# Substitutions in an antibody Fv modeled against an ATP-binding protein

The target was an ATP-binding protein, or one domain of it: MDIELGIQNVARAVTFSTEESAEAVNATISAAVAENKPIVLNDDKGRRIIVPAGALGYAIVGSETKHAVGFGAL

The starting Fv, numbered sequentially along each chain, was: VH: QVQLQQSGPEVVKPGASVKMSCKASGYDFKYFRMHWVRQKPGQGLDWIGYIYSYKGEEDYDEKFKGKATLTSDTSTSTAYMELSSLRSEDTAVYYCARGYRTIFSLSPLDYWGQGTLVTVSS VL: DIVMTQSPDSLAVSLGERVTMNCKSSQSLYKSFGDINELAWYQQKPGQSPKLLIYWGSYRDSGVPDRFSGSGSGTDFTLTISSVQAEDVAVYYCQQSLSGLTFGGGTKLEIK

In silico complex, binder last:
């Protein structure tokens, strides 16, 4: 499942894939935002993705990869 | 708001079992680990274990294996701990506490219940 | 297993004083990925449940007053209260979360 996190004052979004369900990721992000805590997520390569409290601009939580990078635009 | 409401105090005889509850509200219960911590009178904190309802996972500190059993009911957002074969030295306050969600750490315990006093009297 | 040692066992200070207390782990708690330490500090006021103060070595939990700060890395950690208030009377516990959870023995803070 693909995730995109927009960071306040940062032009390039953070993108990664995870084996976590969309519901689990939504619960994590929603709790962190509501409670003013860091977002901590894990990608499918065993990396920890940490977004400091208050830094998130937006989140896009996908159910699957729909588009290849560079599709049609290049 | 995140709240953890624990069941009331228990007075039991040596050899008995007790089952206590911890009802969570204000967040999506199954996606966060619920930990249990013992505090004997006038003493520090001992980690017992956790249950992670989403993955069906549980883990125990070695000294509580066979003593504590952790279960949960996601439909009621309630975690349970059963303590068996109680002795006078098991008299303590037992806390539930939410683990902050992360894969790589067992996490800081960011919200705590009010504690359940278990008194084992002879 | 990881042993957590806190010092001093107790201390008494005047209102407004700066206080430091120490926590030492038998193993490094540092994680290079994320640049964090798996170390937390808790406050337990008389008759109350523990309350999280500091996590990942130095991050203050939401709603915790600025006078509380955590520092250190690896095996040596410090909790500092910059100006002690009357409501800070409590026992303070450190806790590692690298392998299981282990609490230190606590440091009792009193006002003299």
């Amino acid at each position: 499942m693909d995730i995109e996190l927009g960071i306040q004052n940062v032009a390039r979004a953070v993108t990664f894939s995870t084996e976590e369900s969309a519901e689990a990721v939504n619960a994590t992000i929603s709790a962190a935002v509501a409670e003013n805590k860091p977002i901590v997520l894990n990608d499918d390569k065993g990396r920890r993705i940490i977004v400091p409290a208050g830094a998130l601009g937006y989140a896009i939580v996908g159910s699957e990869t729909k588009h290849a990078v560079g599709f049609g635009a290049l | 708001q995140v709240q953890l409401q624990q069941s009331g105090p228990e007075v039991v005889k040596p050899g008995a079992s007790v089952k206590m509850s911890c009802k969570a509200s204000g967040y999506d219960f199954k996606y966060f680990r619920m930990h249990w911590v013992r505090q004997k009178p006038g003493q520090g904190l001992d980690w017992i274990g956790y249950i992670y309802s989403y993955k069906g996972e549980e883990d125990y500190d070695e000294k509580f294996k066979g003593k504590a059993t952790l279960t949960s009911d996601t439909s009621t957002s309630t975690a349970y701990m059963e303590l068996s074969s109680l002795r006078s030295e098991d008299t303590a306050v037992y806390y539930c506490a939410r683990g902050y969600r992360t894969i790589f750490s067992l996490s800081p315990l960011d919200y705590w219940g009010q504690g359940t006093l278990v008194t084992v009297s002879s | 297993d990881i042993v957590m040692t806190q010092s001093p066992d107790s201390l008494a200070v005047s209102l407004g004083e700066r206080v430091t207390m120490n926590c030492k782990s038998s193993q490094s708690l540092y994680k290079s990925f994320g640049d964090i330490n798996e170390l937390a500090w808790y406050q337990q006021k008389p008759g109350q449940s523990p309350k999280l103060l500091i996590y990942w070595g130095s991050y203050r939990d939401s709603g915790v007053p600025d006078r509380f700060s955590g520092s250190g890395s690896g095996t040596d950690f410090t909790l500092t209260i910059s100006s002690v208030q009357a409501e800070d009377v409590a026992v303070y516990y450190c806790q590692q979360s690298l392998s299981g959870l282990t609490f230190g023995g606590g440091t009792k803070l009193e006002i003299k």

All structures and outcomes here were computed from models of the target and binder together, and none was measured.

## 1. VH D110→T

VH D110, in CDR-H3, formed a salt bridge with target K37 but also lay near the like charge of target E35. With threonine in its place, the design ranked about level with the starting Fv, which remained the running best.

T110 packed against K37, VH Y111 came to rest on E35, and VH R98 no longer sat close to the positive charge of K37. The loss of the salt bridge may have been offset by the new packing and reduced repulsion.

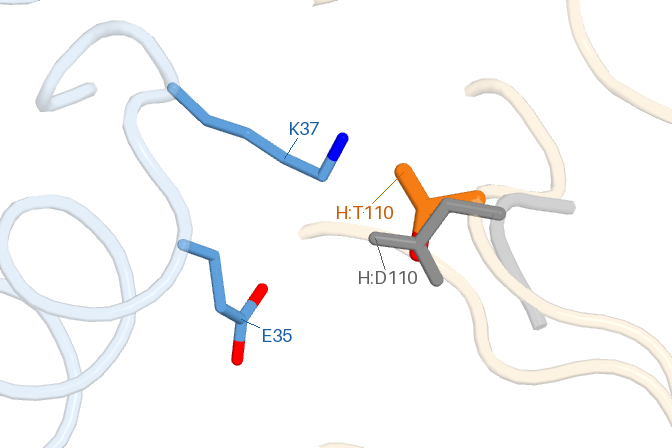
VH D110→T beside target E35 and K37, with the old side chain in gray, the new one in orange and target residues in blue. These views use one predicted model apiece and draw its polar contacts as dashes; some don't hold up in repeat predictions, and the text doesn't count them.

## 2. VH R98→P

VH R98, at the base of CDR-H3, made a salt bridge with target E35 while lying near the like-charged target K37. The proline design ranked far lower than the running best and was set aside.

The model could not place this Fv on the target with confidence, so no new contacts could be assigned. Proline cannot pair with E35 and restricts the backbone, and either effect could have unsettled the loop.

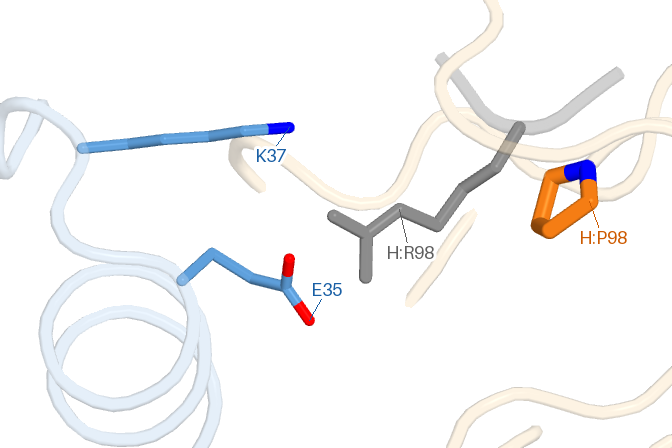
VH R98→P, shown with target E35 and K37.

## 3. VH Y27→R

VH Y27, in CDR-H1, only grazed target E35. Replacing it with arginine produced a design that ranked far lower, and the substitution was dropped.

No reliable binding arrangement emerged, although a positive side chain near E35 might have seemed complementary. The tyrosine's marginal contact did not explain so large an effect. An aromatic residue here often supports the fold of CDR-H1, a role that arginine may have been unable to fill.

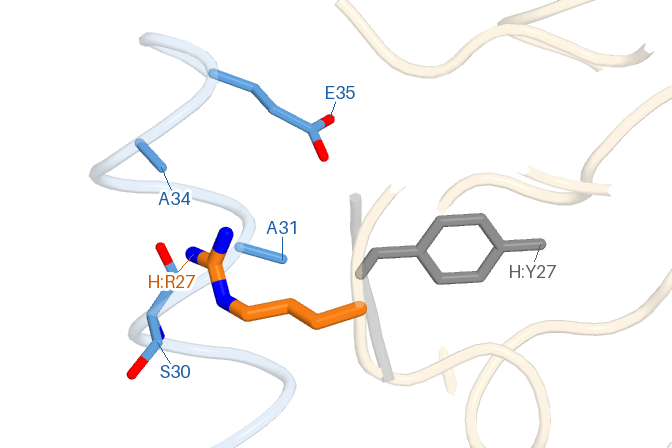
VH Y27→R, shown with target S30, A31, A34 and E35.

## 4. VH Y100→E

VH Y100, in CDR-H3, packed against target K37 and hydrogen-bonded to the backbone of target P38. Glutamate left the ranking essentially unchanged, and the starting Fv was retained.

E100 made no persistent contact with the target, despite the nearby lysine. VH Y111 took up packing on K37, VH Y54 moved its hydrogen bond to the backbone of target S21, and VH F104 left target R48. The tyrosine's contacts appeared dispensable, perhaps because Y111 could cover K37 instead.

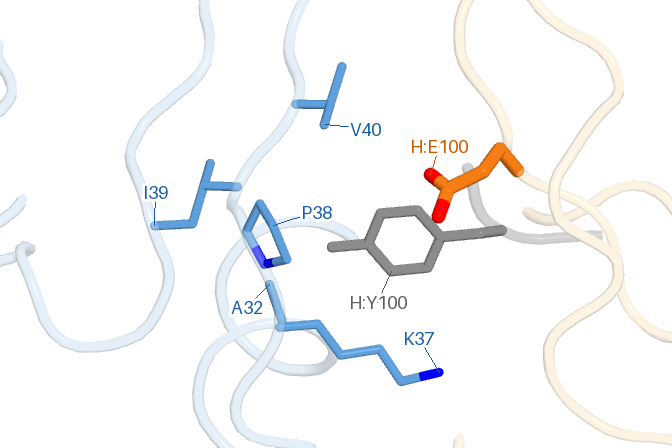
VH Y100→E, shown with target A32, K37, P38, I39 and V40.

## 5. VH D110→I

This design replaced the aspartate that paired with target K37, next to target E35, with a branched hydrophobic residue. It ranked about the same as the running best and was not adopted.

I110 only brushed K37. VH Y111 packed on and hydrogen-bonded to E35, and VH R98 was no longer close to K37. VH Y100 exchanged its hydrogen bond to target P38 for packing, while VH F104 lost contact with target R48. As with threonine, gains and losses seemed to cancel.

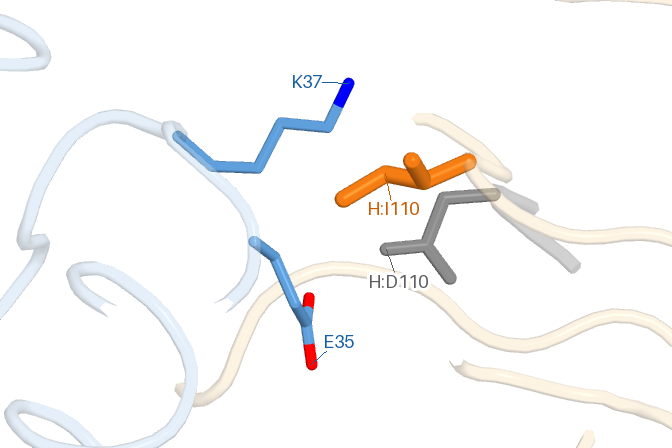
VH D110→I, shown with target E35 and K37.

## 6. VL F33→M

VL F33, in CDR-L1, lay against target R47 and R48. Methionine made no appreciable difference to the ranking, so phenylalanine was kept.

M33 packed on target G46 instead of the arginines. This part of the interface apparently accepted a flexible nonpolar chain as readily as an aromatic ring.

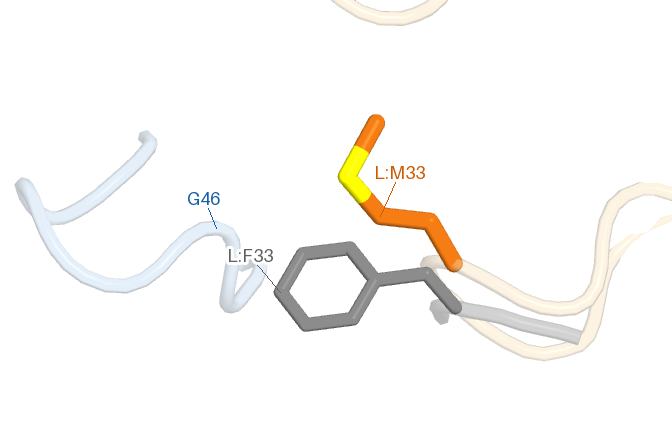
VL F33→M near target G46, with the old binder superimposed on the new pose.

## 7. VL G34→D

VL G34, also in CDR-L1, made only glancing contact with target I50. The aspartate design ranked higher and became the running best.

D34 packed against target R48, on a strand, and formed a salt bridge with it. VL F33 gave up its packing on R48, and VH Y111 gained packing on target K37. The improvement probably came from placing a negative charge within reach of the arginine, at a position that previously had no side chain.

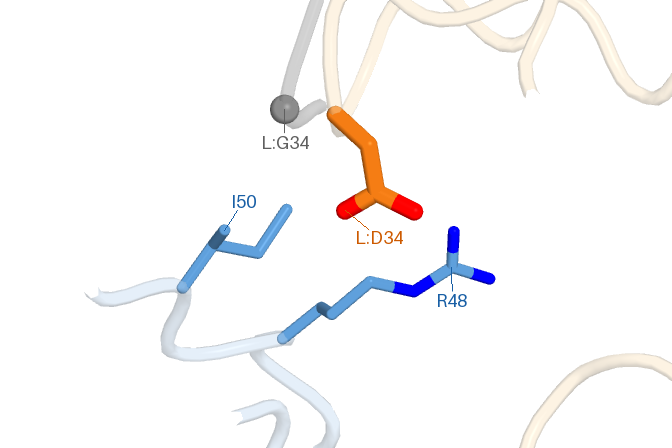
VL G34→D, shown with target R48 and I50.

## 8. VL K31→R

VL K31, in CDR-L1, placed a positive charge close to target R48. With arginine there, the design ranked on a par with the running best, and the substitution was not carried forward.

R31 remained near R48, and VL S62 lost a hydrogen bond to the backbone of target E35. Exchanging one basic residue for another presumably left the repulsion intact.

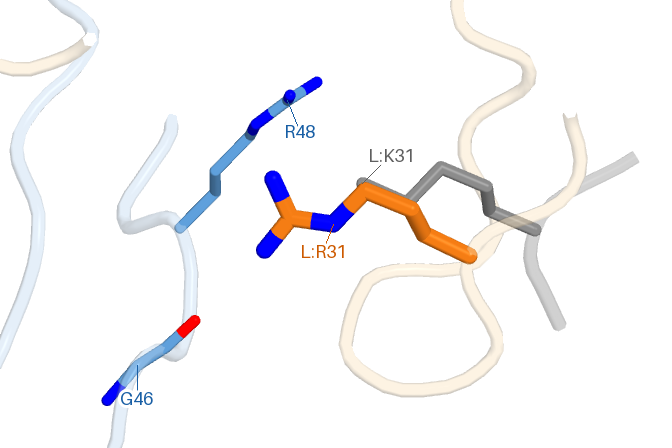
VL K31→R, shown with target G46 and R48.

## 9. VH R98→E

This substitution reversed the charge of the CDR-H3 arginine that paired with target E35 and lay near target K37. The design ranked far lower and was discarded.

As with proline, the modeled placement was too uncertain to interpret. Glutamate could in principle have attracted K37, but it would also have faced the negative charge of E35. Both replacements removed the partner of E35, suggesting that this salt bridge, or the arginine's support of the loop, anchored the interface.

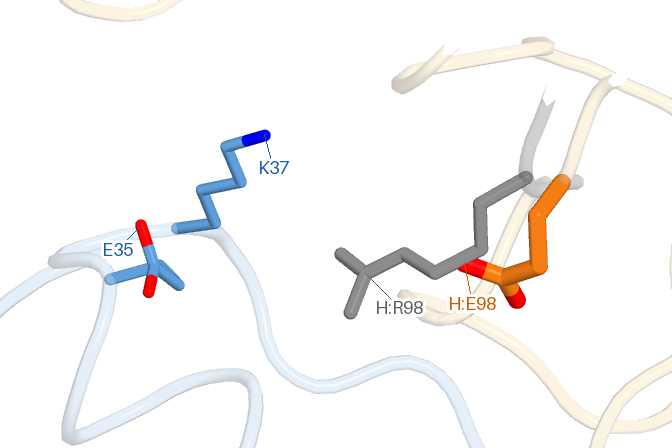
VH R98→E, shown with target E35 and K37.

## 10. VH Y27→L

Leucine replaced the CDR-H1 tyrosine that sat at the very edge of contact with target E35. The result ranked lower than the running best, and tyrosine stayed.

L27 had no consistent target contact. VL D34 gained a hydrogen bond to the backbone of target R48, while VL S62 lost its bond to the backbone of E35. Leucine cost less than arginine had in the starting Fv, consistent with a structural role that a hydrophobic side chain could partly fill.

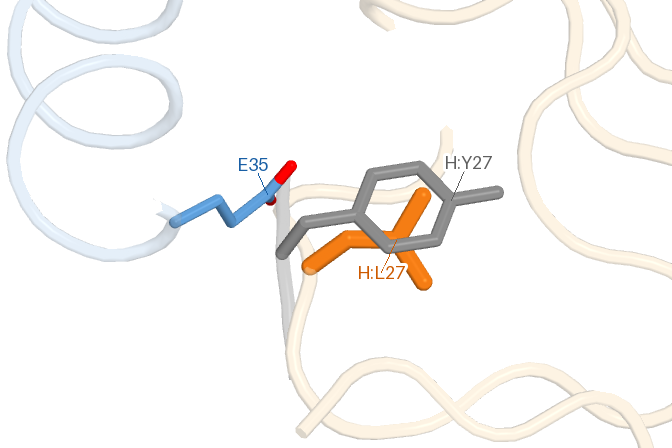
VH Y27→L, shown with target E35.

## 11. VH I103→L / VL I36→L

VH I103, in CDR-H3, packed on target E20 and N42, while VL I36, in CDR-L1, lightly touched target R48. With leucine at both positions the ranking held about steady, and the pair was not adopted.

L103 kept the same packing partners, L36 grazed R48 and target I50, and VH S105 gained a hydrogen bond to R48. Both substitutions preserved size and hydrophobicity, which may explain the lack of net change, although their separate effects were not resolved.

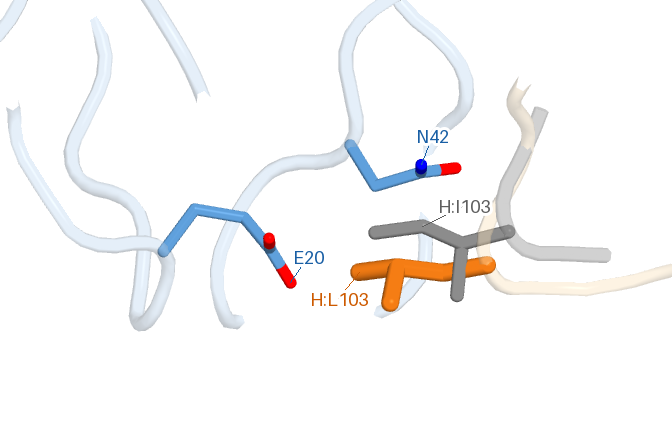
VH I103→L, shown with target E20 and N42.

## 12. VH Y100→F / VH I103→L

Both positions lay in CDR-H3. Y100 packed on target K37 and hydrogen-bonded to the backbone of target P38, and I103 rested on target E20 and N42. This design ranked higher, and both substitutions entered the running best.

F100 lost the hydrogen bond and only skimmed K37. L103 retained its packing and added a hydrogen bond from its backbone to N42. The loop may have settled more favorably against the target strand, but neither substitution was tested alone, so the gain belonged to the pair.

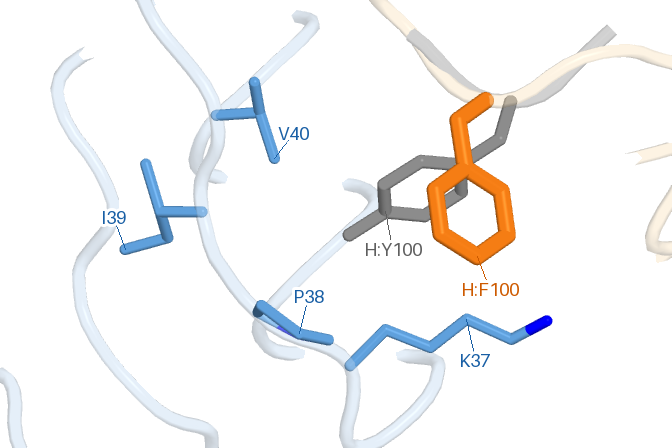
VH Y100→F, shown with target K37, P38, I39 and V40.

## 13. VH Y31→E / VL D61→N

VH Y31, in CDR-H1, packed along a target helix at E23, A24 and A27 and hydrogen-bonded to E23. VL D61, in CDR-L2, formed a salt bridge with target K37. The combination ranked far lower, and neither substitution was kept.

The complex could not be modeled with confidence. Glutamate would have removed an aromatic ring from the alanine surface and brought a like charge toward E23, while asparagine would have removed a charged partner of K37. Either or both could have caused the drop.

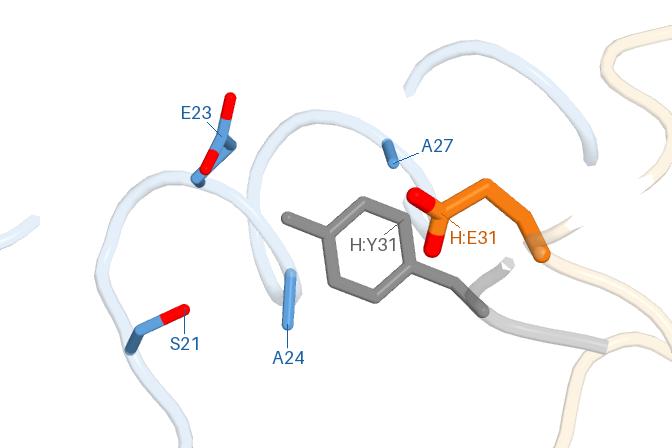
VH Y31→E, shown with target S21, E23, A24 and A27.

## 14. VL S62→M

VL S62, in CDR-L2, made slight contact with target E35 and N36, where a helix gives way to a loop. Methionine ranked lower, leaving the running best unchanged.

M62 packed on N36, and VH F100 gained packing on target K37. These added contacts did not account for the decline. A small polar residue may simply have suited this polar edge better than a long hydrophobic one.

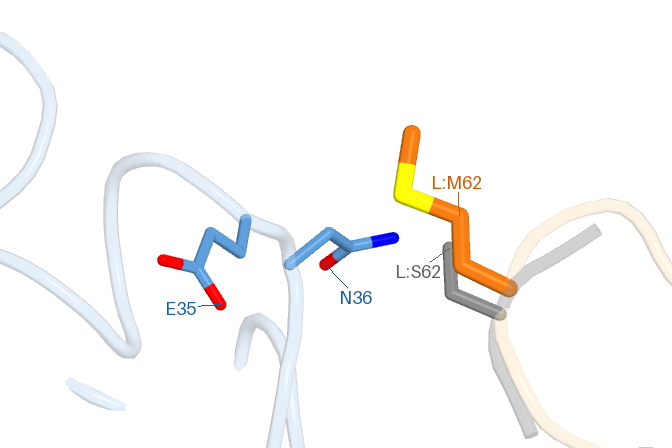
VL S62→M, shown with target E35 and N36.

## 15. VH L103→M

VH L103 packed on target E20 and N42 and hydrogen-bonded to N42 through its backbone. The methionine design ranked much the same as the running best, so leucine was retained.

M103 touched E20 but lost the interactions with N42. The position seemed tolerant of different medium-sized nonpolar residues, and the backbone hydrogen bond was probably not essential.

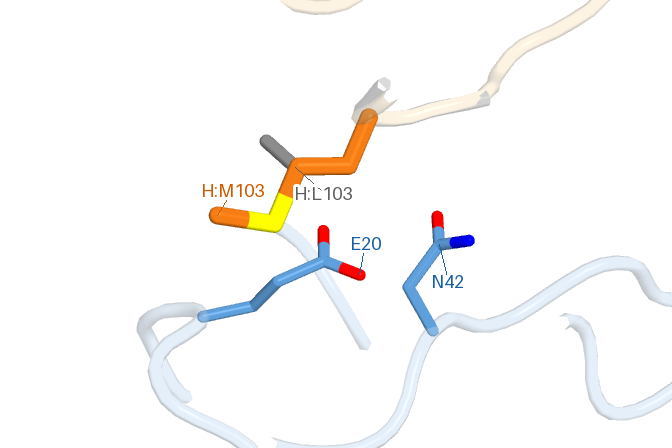
VH L103→M, shown with target E20 and N42.

## 16. VH D110→A

In the running best, VH D110 still paired with target K37 and lay close to target E35. With alanine there, the design ranked far higher and became the running best.

A110 made only slight contact with K37, and VH R98 was no longer close to that lysine. VH F100 gained packing on target P38, VH T102 packed on target V40, and VH Y54 hydrogen-bonded to target E20. Charge removal alone was an insufficient explanation, since threonine and isoleucine had also removed it without benefit. The smaller alanine may have let CDR-H3 settle more closely. However, the other two were tested in the starting Fv, so the intervening substitutions could also have mattered.

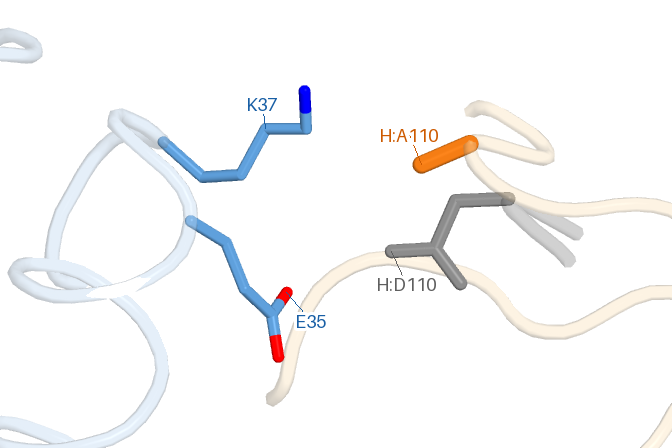
VH D110→A, shown with target E35 and K37.

## The resulting Fv and the target's preferences

The best design overall carried VH Y100→F / VH I103→L / VH D110→A / VL G34→D. It ranked far higher than the starting Fv, and its interface was predicted with confidence.

Its sequence was: VH: QVQLQQSGPEVVKPGASVKMSCKASGYDFKYFRMHWVRQKPGQGLDWIGYIYSYKGEEDYDEKFKGKATLTSDTSTSTAYMELSSLRSEDTAVYYCARGFRTLFSLSPLAYWGQGTLVTVSS VL: DIVMTQSPDSLAVSLGERVTMNCKSSQSLYKSFDDINELAWYQQKPGQSPKLLIYWGSYRDSGVPDRFSGSGSGTDFTLTISSVQAEDVAVYYCQQSLSGLTFGGGTKLEIK

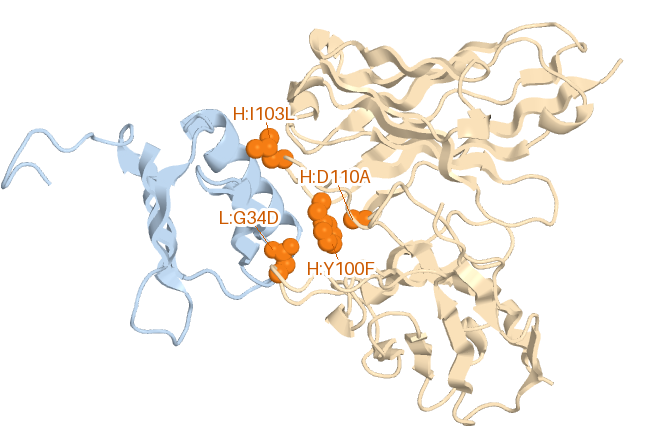
The final complex, with the target in pale blue, the binder in pale orange and the side chains that differ from the start as orange spheres.

The predictions favored complementary charges at the target's charged residues. VH R98 paired with target E35, VH R101 with target E20, VL D61 with target K37, and VL D34 and VL E38 with target R48. Substitutions supported R98 and D34 most directly, while D61 was changed only in a pair and R101 and E38 were untested.

Around these pairs, the models favored aromatic and nonpolar packing. VH Y31, F32 and Y54 covered the target helix at A24, A27 and A31. VH F100, VL Y55 and VL W56 gathered around target P38, with W56 extending to target V40 and I50. VH L103 and F104 lay on target N42, and VH Y111 rested on target E35 and K37.

The predictions also favored a small, uncharged residue at VH 110, tyrosine at VH 27 and serine over methionine at VL 62. They argued against proline or an acid at VH 98, and against giving up VH Y31 and VL D61 together.